The binder covers a patch of β-strands and connecting loops on a Cytophagales protein that contains a secretion system C-terminal sorting domain. The patch includes an exposed strand edge, with hydrophobic and polar side chains on either side. The structures are modeled, so every effect on binding described here is a prediction, not a measurement.

Target sequence: MKATSFLAALVLVSSVAFANGPGTPRVVVVNQKNSGTFKVIYDGAKAGEVTMTITNSRGTVVYTETTEVVNGFIRPVNFTGMEAGEYTIEIADASGKQIQKIAYNNESSVRSVQVSKIKEEGKYLLAVANDGAEQINVRIFDGNNNLIHNQDLTIDGNFGLVYNLKAVAGVPTFEVTDKTGTIRTIKY

Starting minibinder: QSEEERIQEEIDRIVSRNIDSKRIVVRSSSGIKIEIERLSSEDAYEASKLMEMRERIRRRRRQ

Modelled complex:
């Protein structure tokens, strides 16, 4: 059995207020809007072994990790590519278990993606009609279908880029992918 | 001048009036230089609406 590595750990520090009681560990889960990532923050009262288990709405374990912890951790958990729905995050330590339920929403805020060739030679306008915070991927291919550009972008609201592709051979193709994996292809 | 051409001219005007044209130079895996300029959110919205209108016109002509 191969373990799927779709869940990635990336440590990003954000300001989160903790309410701590003596001898009571605290678990906070923060939604990192439109990244597909939830930050799991654990503040333990004692050093020891901690097991994190993530279960989908069907009861299937999709991730488990056991770590020796001195005073706590911050774990980003990336749900990109997973089904939308409820997940249960269980943190077990020597004091017992704490359970957090999250709702992973895989719905895109992108309403449209369009490309227009503009009058300046080799220039193309990418325009994205978008309502919220969103993560998109832009791929550009040359006239021979070679990948020449691949960039992840974090956008908030309506978004536009002008690409100067004068050095690119032939007529380009744009592929724009939103967080749901939906691909929009524009060939000019 | 057709309606579609007028819309394209307006899109071109939006691009040309960009107040802060910061060019970001990136290179493809083959070393090709690509320059990127960002529109304001307001200009991006206007351009999107014009492109939607142009697409409606194109659909009517194909029918």
């Amino acid at each position: 059995m191969k373990a799927t590595s779709f869940l990635a750990a990336l440590v990003l520090v954000s300001s989160v207020a903790f309410a701590n009681g003596p001898g009571t560990p605290r678990v906070v889960v923060v939604n990192q809007k439109n990244s597909g990532t939830f930050k799991v923050i654990y503040d333990g009262a004692k050093a020891g072994e901690v097991t994190m288990t993530i279960t989908n709405s069907r009861g299937t374990v999709v991730y488990t990790e056991t770590t020796e912890v001195v005073n706590g951790f911050i774990r980003p958990v990336n749900f990109t590519g997973m089904e939308a729905g409820e997940y249960t995050i269980e943190i077990a330590d020597a004091s017992g278990k704490q359970i957090q339920k999250i709702a992973y929403n895989n719905e895109s805020s992108v309403r449209s993606v369009q490309v227009s060739k503009i009058k300046e030679e080799g220039k193309y306008l990418l325009a994205v009609a978008n309502d919220g915070a969103e993560q998109i991927n832009v791929r550009i291919f040359d006239g021979n279908n070679n990948l020449i550009h691949n960039q992840d972008l974090t956008i908030d609201g309506n978004f536009g880029l002008v690409y100067n592709l004068k050095a690119v051979a032939g007529v380009p193709t744009f592929e724009v992918t939103d967080k749901t994996g939906t691909i929009r292809t524009i060939k000019y | 001048q057709s309606e579609e051409e007028r819309i394209q001219e307006e899109i071109d005007r939006i691009v040309s009036r960009n107040i802060d044209s910061k060019r970001i130079v990136v290179r493809s895996s083959s070393g090709i230089k690509i320059e990127i300029e960002r529109l304001s959110s307001e200009d991006a919205y206007e351009a999107s609406k014009l492109m939607e209108m142009r697409e409606r016109i194109r659909r009517r002509r194909r029918q």

The binder has 63 residues, so every residue numbered above 100 belongs to the target. Its second strand pairs with the target's edge through backbone hydrogen bonds to Gly160, Val162 and Asn164. Its first helix lies by Ile118 and Lys119, and its second runs from Asn158 toward Ser116. Each design is made from the running best and compared with it.

The first design has lysine in place of Glu37 and glutamate in place of Ala44. Checked in silico, it looks like a downgrade. On the second strand, Lys37 keeps the backbone bond to target Val162. On the second helix, Glu44 still touches Asn158 and Phe159 and adds a hydrogen bond to the Gly160 backbone, while binder Glu52 gains a salt bridge to Arg111. However, binder Ser41 and Tyr45 both let go of Asn158, so the larger residue may be prying this end of the helix away. The starting design stays the running best.

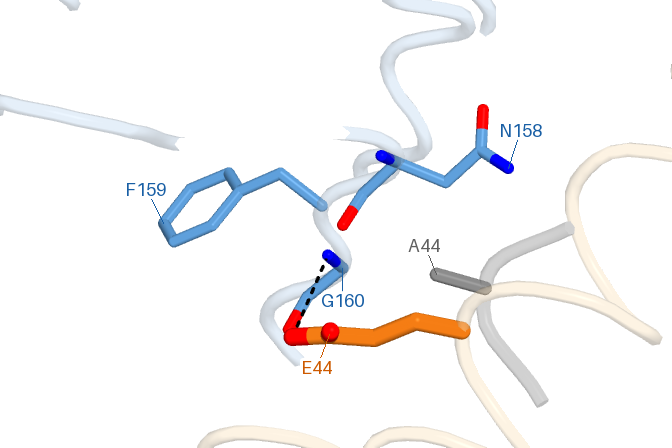
Glutamate in place of Ala44 beside target Asn158, Phe159 and Gly160, with the old side chain gray, the new one orange and the target blue. These views use one predicted model apiece and draw its polar contacts as dashes; the text counts only contacts that most of the models share.

With histidine in place of Val26 and leucine in place of Glu37, the predicted change in binding is an increase. Val26, on the first strand, only grazes target His149, whereas His26 rests against it. Leu37 keeps the backbone bond to Val162 and puts a nonpolar side chain near that valine, which may suit it better than a charge. This design cannot separate the two effects. It becomes the running best, and both mutations carry forward.

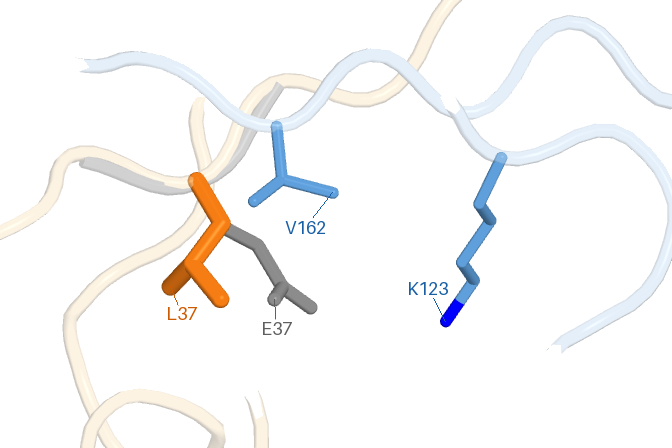
Leucine in place of Glu37, with target Lys123 and Val162.

Histidine in place of Ser48 and serine in place of Met51, both on the second helix, seem to diminish modeled affinity sharply. Ser48 hardly reaches the target, while His48 spreads over Ser112, Gln114 and Ala127 to Ala129 and hydrogen-bonds to Ser112. Ser51 bonds to Ser116 but gives up methionine's packing against Leu125 and Ala127, and binder Gln8 loses its bond to the Lys117 backbone. The new polar contacts probably cannot make up for uncovering a hydrophobic patch.

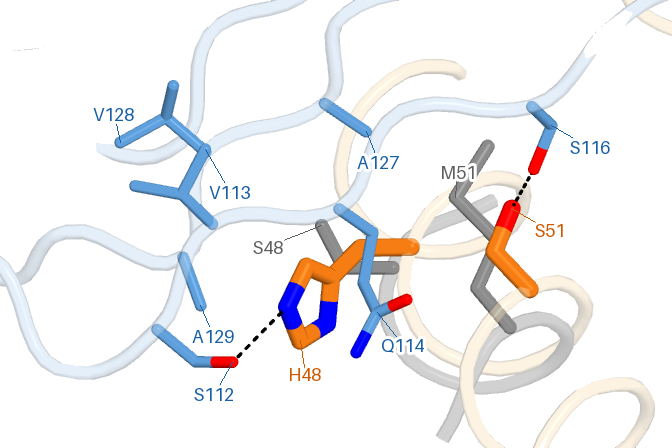
Histidine in place of Ser48 and serine in place of Met51, with target Ser112, Gln114, Ser116 and Ala127.

The design with valine in place of His26 and glutamine in place of Arg38 is predicted to perform on par with the running best. Val26 again makes only a glancing contact with His149. On the second strand, Gln38 lies against target Phe159 and Leu161 as arginine does, which suggests that a long, unbranched stem matters more here than charge. The tolerated return to valine also hints that Leu37 accounts for more of the earlier gain than His26. Neither mutation is kept.

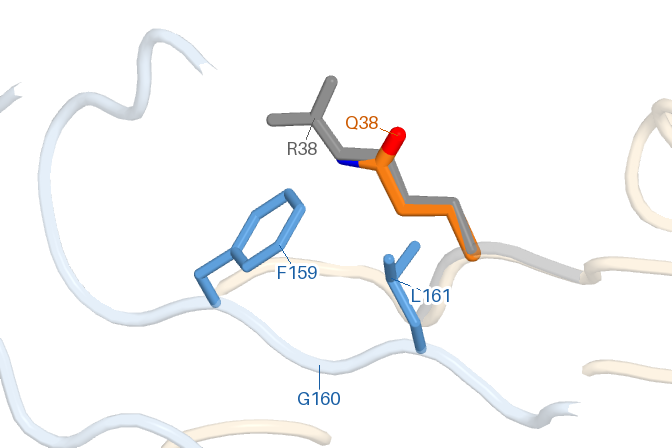
Glutamine in place of Arg38, with target Phe159, Gly160 and Leu161.

Next come aspartate in place of Glu35 and leucine in place of Ile36, and in silico they look like a large downgrade. Both sit on the pairing strand, where Asp35 keeps the backbone bond to Asn164 and Leu36 still meets Leu161 and Tyr163. Binder Ile34 slips off target Ile148, although Ser28 gains a bond to that residue's backbone. These shifts hardly explain so large a drop. Both new residues favor β-structure less than those they replace, which may weaken the strand.

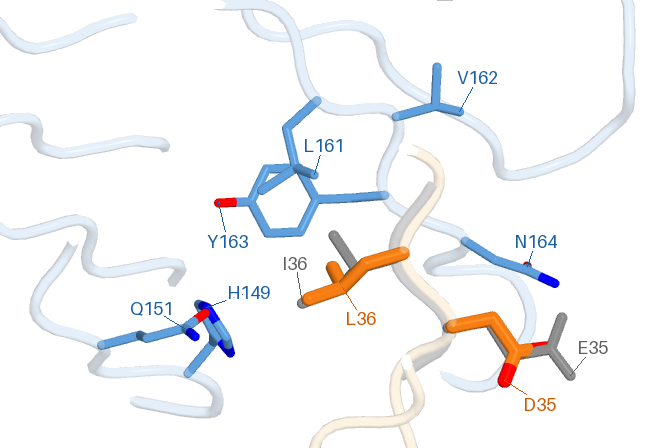
Aspartate in place of Glu35 and leucine in place of Ile36, with target Leu161, Tyr163 and Asn164.

For valine in place of Arg38 and isoleucine in place of Met51, the computed change in binding is a decrease. Val38 holds target Leu161 but loses Phe159. Ile51 stays against Gln114 and Ser116 but loses Leu125 and Ala127. Binder Ser48 and Glu52 pick up contacts with Ala127 and Gln114 respectively, apparently not enough to compensate. Hydrophobicity alone seems insufficient, since both branched side chains lack the reach of the originals.

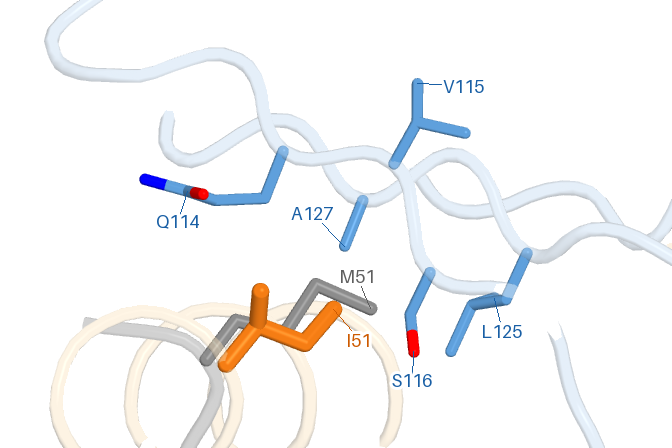
Isoleucine in place of Met51, with target Gln114, Ser116, Leu125 and Ala127.

Lysine in place of Met51 and aspartate in place of Glu52 appear to cut predicted affinity steeply. In the running best, Met51 covers target Leu125 and Ala127, and its helix neighbor Glu52 hydrogen-bonds to Ser112. The mutant yields no reliable bound structure, so its contacts cannot be read. A charge on that hydrophobic patch could be costly, and the shorter aspartate might miss Ser112, but both ideas are conjecture.

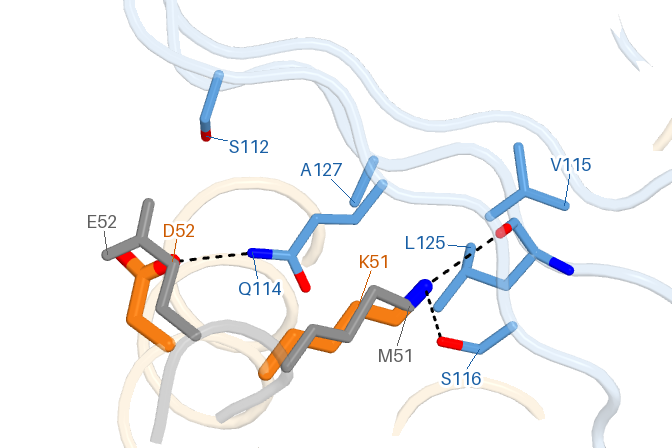
Lysine in place of Met51 and aspartate in place of Glu52, with target Ser112, Leu125 and Ala127.

With isoleucine in place of Arg38 and lysine in place of Arg54, the design performs far worse than the running best in the model. Like valine, Ile38 touches target Leu161 but not Phe159. Lys54, on the second helix, preserves arginine's hydrogen bond to Ser116. The loss of Phe159 is the visible cost, though it does not by itself explain the size of the fall.

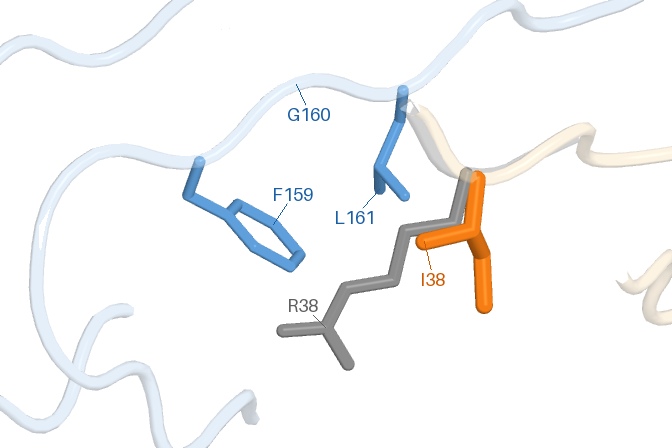
Isoleucine in place of Arg38, with target Phe159, Gly160 and Leu161.

Checked computationally, valine in place of His26 together with leucine in place of Arg54 looks like a wash. Val26 largely withdraws from target His149, and Leu54 cannot hydrogen-bond to Ser116 and merely brushes it. Unless the two effects cancel, neither the histidine contact nor this hydrogen bond contributes much. The running best keeps His26 and Arg54.

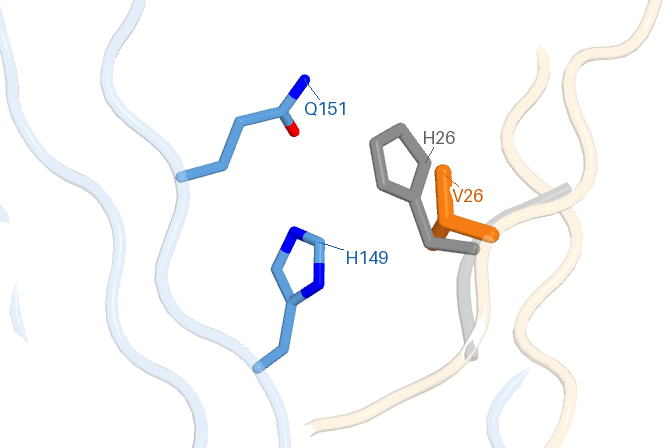
Valine in place of His26, with target His149 and Gln151.

The predicted change in binding for asparagine in place of Asp12 and phenylalanine in place of Tyr45 is a decrease. Asn12, on the first helix, still lies against target Lys119 and bonds to its backbone. Phe45, on the second, still rests on Asn158. The unchanged contacts do not explain the result. Losing a negative charge near the lysine may matter, as may losing the tyrosine hydroxyl in polar surroundings.

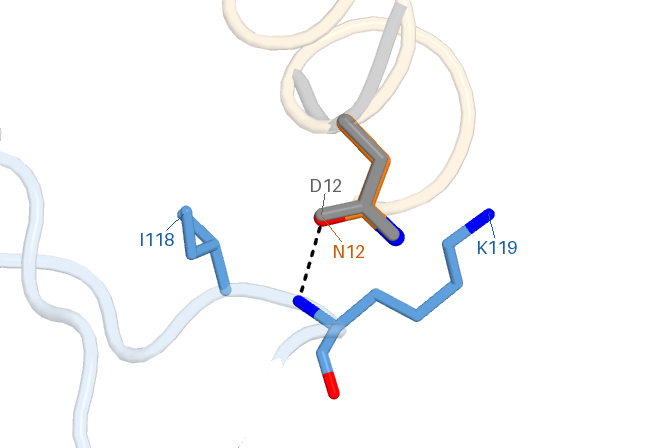
Asparagine in place of Asp12, with target Ile118 and Lys119.

Valine in place of Tyr45 and aspartate in place of Ser48 seem to lower modeled affinity. Val45 stays in touch with target Asn158. Asp48 does much more than serine, contacting Ala127 and Ala129 and hydrogen-bonding to Asn158 and the Val128 backbone, but binder Ser41 loses its bond to the Asn158 backbone. Partly burying a carboxylate may cost more than the new bonds return, and valine is also a poor helix former.

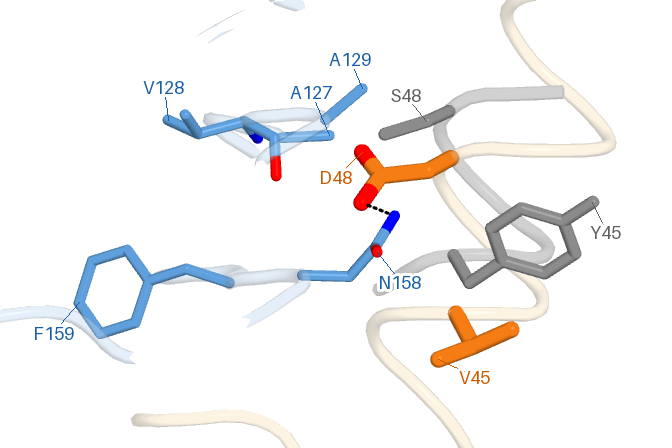
Valine in place of Tyr45 and aspartate in place of Ser48, with target Ala127 to Ala129 and Asn158.

The design with glycine in place of Arg38 and valine in place of Ser48 is predicted to perform far below the running best. Val48 gains nonpolar contact with target Ala127 and Ala129. Gly38, having no side chain, leaves Phe159 and scarcely meets Leu161, and binder Ser41 again loses its bond to Asn158. Glycine probably both strips away packing and loosens the strand, so any benefit from Val48 would be hidden.

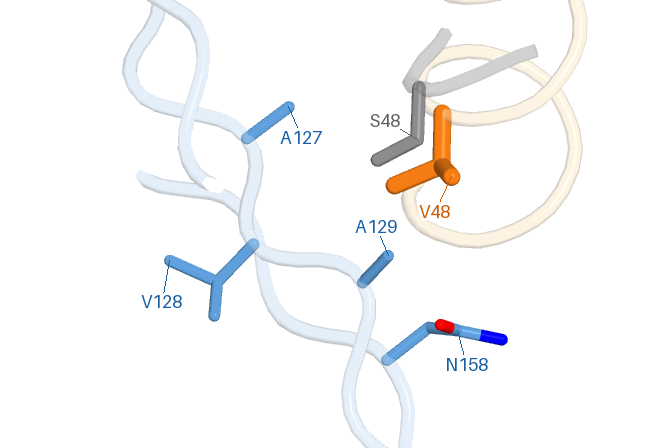
Valine in place of Ser48, with target Ala127, Val128, Ala129 and Asn158.

Isoleucine in place of Ser28 and leucine in place of Ile34 look like a major downgrade in silico. Ser28, on the first strand, sits against target Ile148, but Ile28 finds no lasting contact. Ile34, on the second, fits among Ile148, His149 and Leu165, whereas Leu34 retains only His149. A new bond from binder Ser48 to Ser112 does not rescue the design. This hydrophobic corner appears sensitive to side-chain shape.

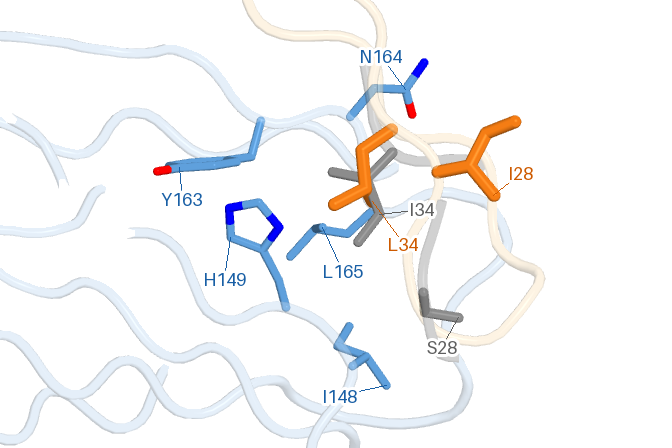
Isoleucine in place of Ser28 and leucine in place of Ile34, with target Ile148, His149 and Leu165.

For serine in place of Met51 and glutamine in place of Arg54, the computed change in binding is a large decrease. Ser51 again trades packing on target Leu125 and Ala127 for a bond to Ser116, while Gln54 loses arginine's bond to that serine. Binder Ser48 and Glu52 settle against Ala127 and Gln114. Since leucine at position 54 also drops the bond with no apparent penalty, the missing methionine is the likelier cause.

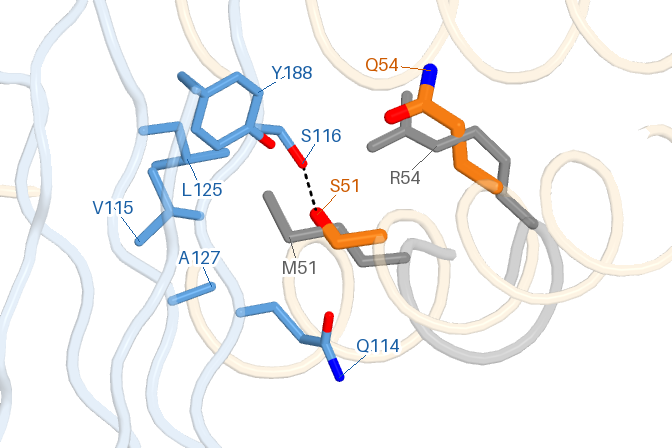
Serine in place of Met51 and glutamine in place of Arg54, with target Gln114, Ser116, Leu125 and Ala127.

Phenylalanine in place of Leu37 and lysine in place of Ala44 seem to reduce predicted affinity severely. Leu37 pairs with target Val162 and Ala44 sits snugly against Asn158 and Phe159, but the mutant cannot be placed on the target with any certainty. Either larger side chain could crowd the interface. Trouble at position 44 would agree with the earlier glutamate design, though neither design changes it alone.

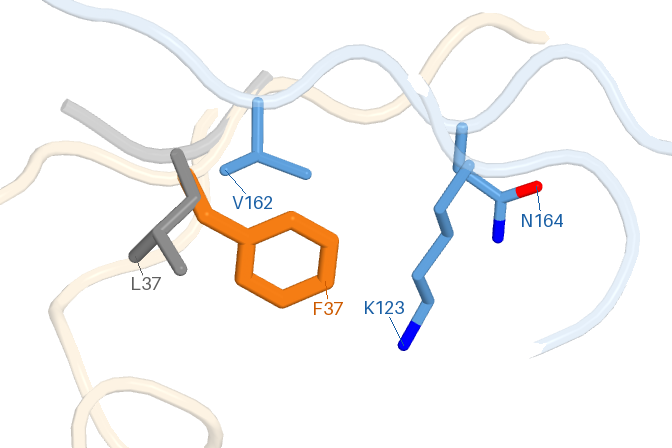
Phenylalanine in place of Leu37, with target Lys123, Val162 and Asn164.

With glutamate in place of Val15 and valine in place of Leu39, the design is predicted to outperform the running best. Glu15, on the first helix, keeps valine's contacts with target Ile118 and Val162 and adds a salt bridge to Lys123, despite coming close to the negative Glu120. Val39, in the loop after the second strand, keeps the backbone bond to Gly160 and shifts its packing from Leu125 to Leu161. Binder Ile14 now meets Leu125, Asp12 meets Ile118, and Ile32 meets Val168. The salt bridge and the repacking may both help. This design becomes the running best, carrying both mutations forward.

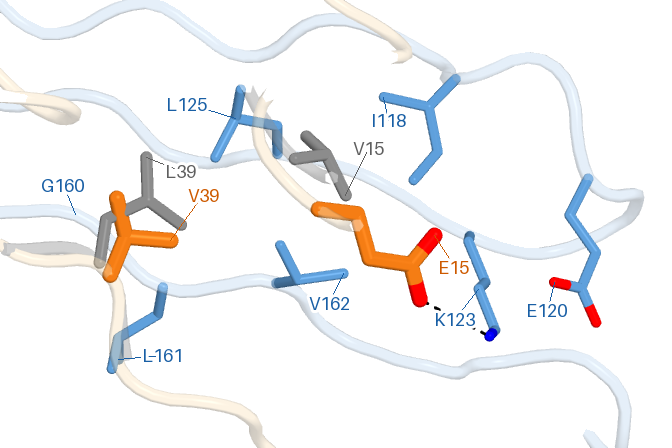
Glutamate in place of Val15 and valine in place of Leu39, with target Ile118, Glu120, Lys123, Leu125 and Leu161.

Glutamine in place of Arg38 and histidine in place of Ser48 look like a downgrade when modeled. In the running best, Ser48 makes a backbone hydrogen bond to target Gln114. His48 bonds to both Ser112 and Gln114 and touches Ala129. This time Gln38 keeps Leu161 but loses Phe159, so the cost could come from that lost contact, from the bulk at position 48, or from both.

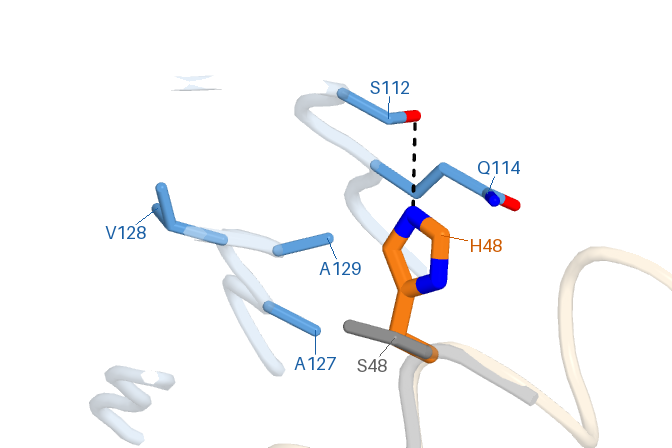
Histidine in place of Ser48, with target Ser112, Gln114 and Ala127 to Ala129.

The best design overall adds Glu15, His26, Leu37 and Val39 to the starting binder. It is predicted to bind far better than the start, and its interface is modeled with confidence.

Final sequence: QSEEERIQEEIDRIESRNIDSKRIVHRSSSGIKIEILRVSSEDAYEASKLMEMRERIRRRRRQ

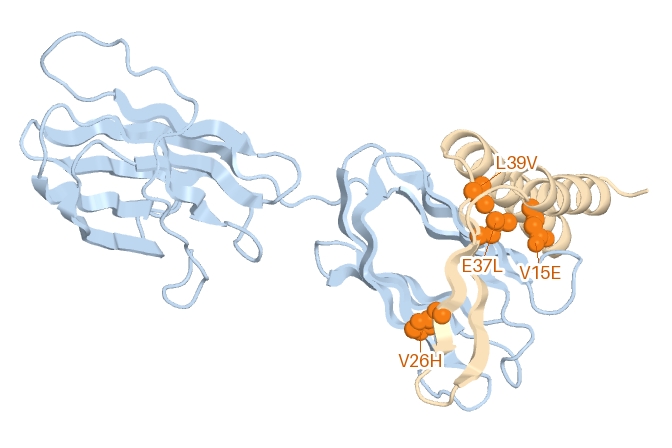
The final complex, with the target pale blue, the binder pale orange and the side chains that differ from the start as orange spheres.

The predictions favor a binder that pairs its backbone with target Gly160, Val162 and Asn164 and packs closely on both sides of that strand. Because mutations come in pairs, preferences at single positions remain inferences. Along the binder's strand, the favored pattern is isoleucine at 34 against Ile148 and Leu165, glutamate at 35, isoleucine at 36 against Leu161 and Tyr163, and leucine at 37 beside Val162. Position 38 suits a long side chain that reaches Phe159, followed by valine at 39.

On the helices, the models favor methionine at 51 over target Leu125 and Ala127, small residues at 44 and 48, and Ser41 and Tyr45 against Asn158. Acidic residues at 12 and 15 suit Lys119 and Lys123. Positions 26 and 54 look more forgiving, although lysine and glutamine at 54 appear only in designs that fare poorly. The changes to avoid are short, branched or charged replacements for Met51, glycine or β-branched residues at 38, leucine for the strand isoleucines, and extra hydrogen bonds that come at the expense of hydrophobic packing.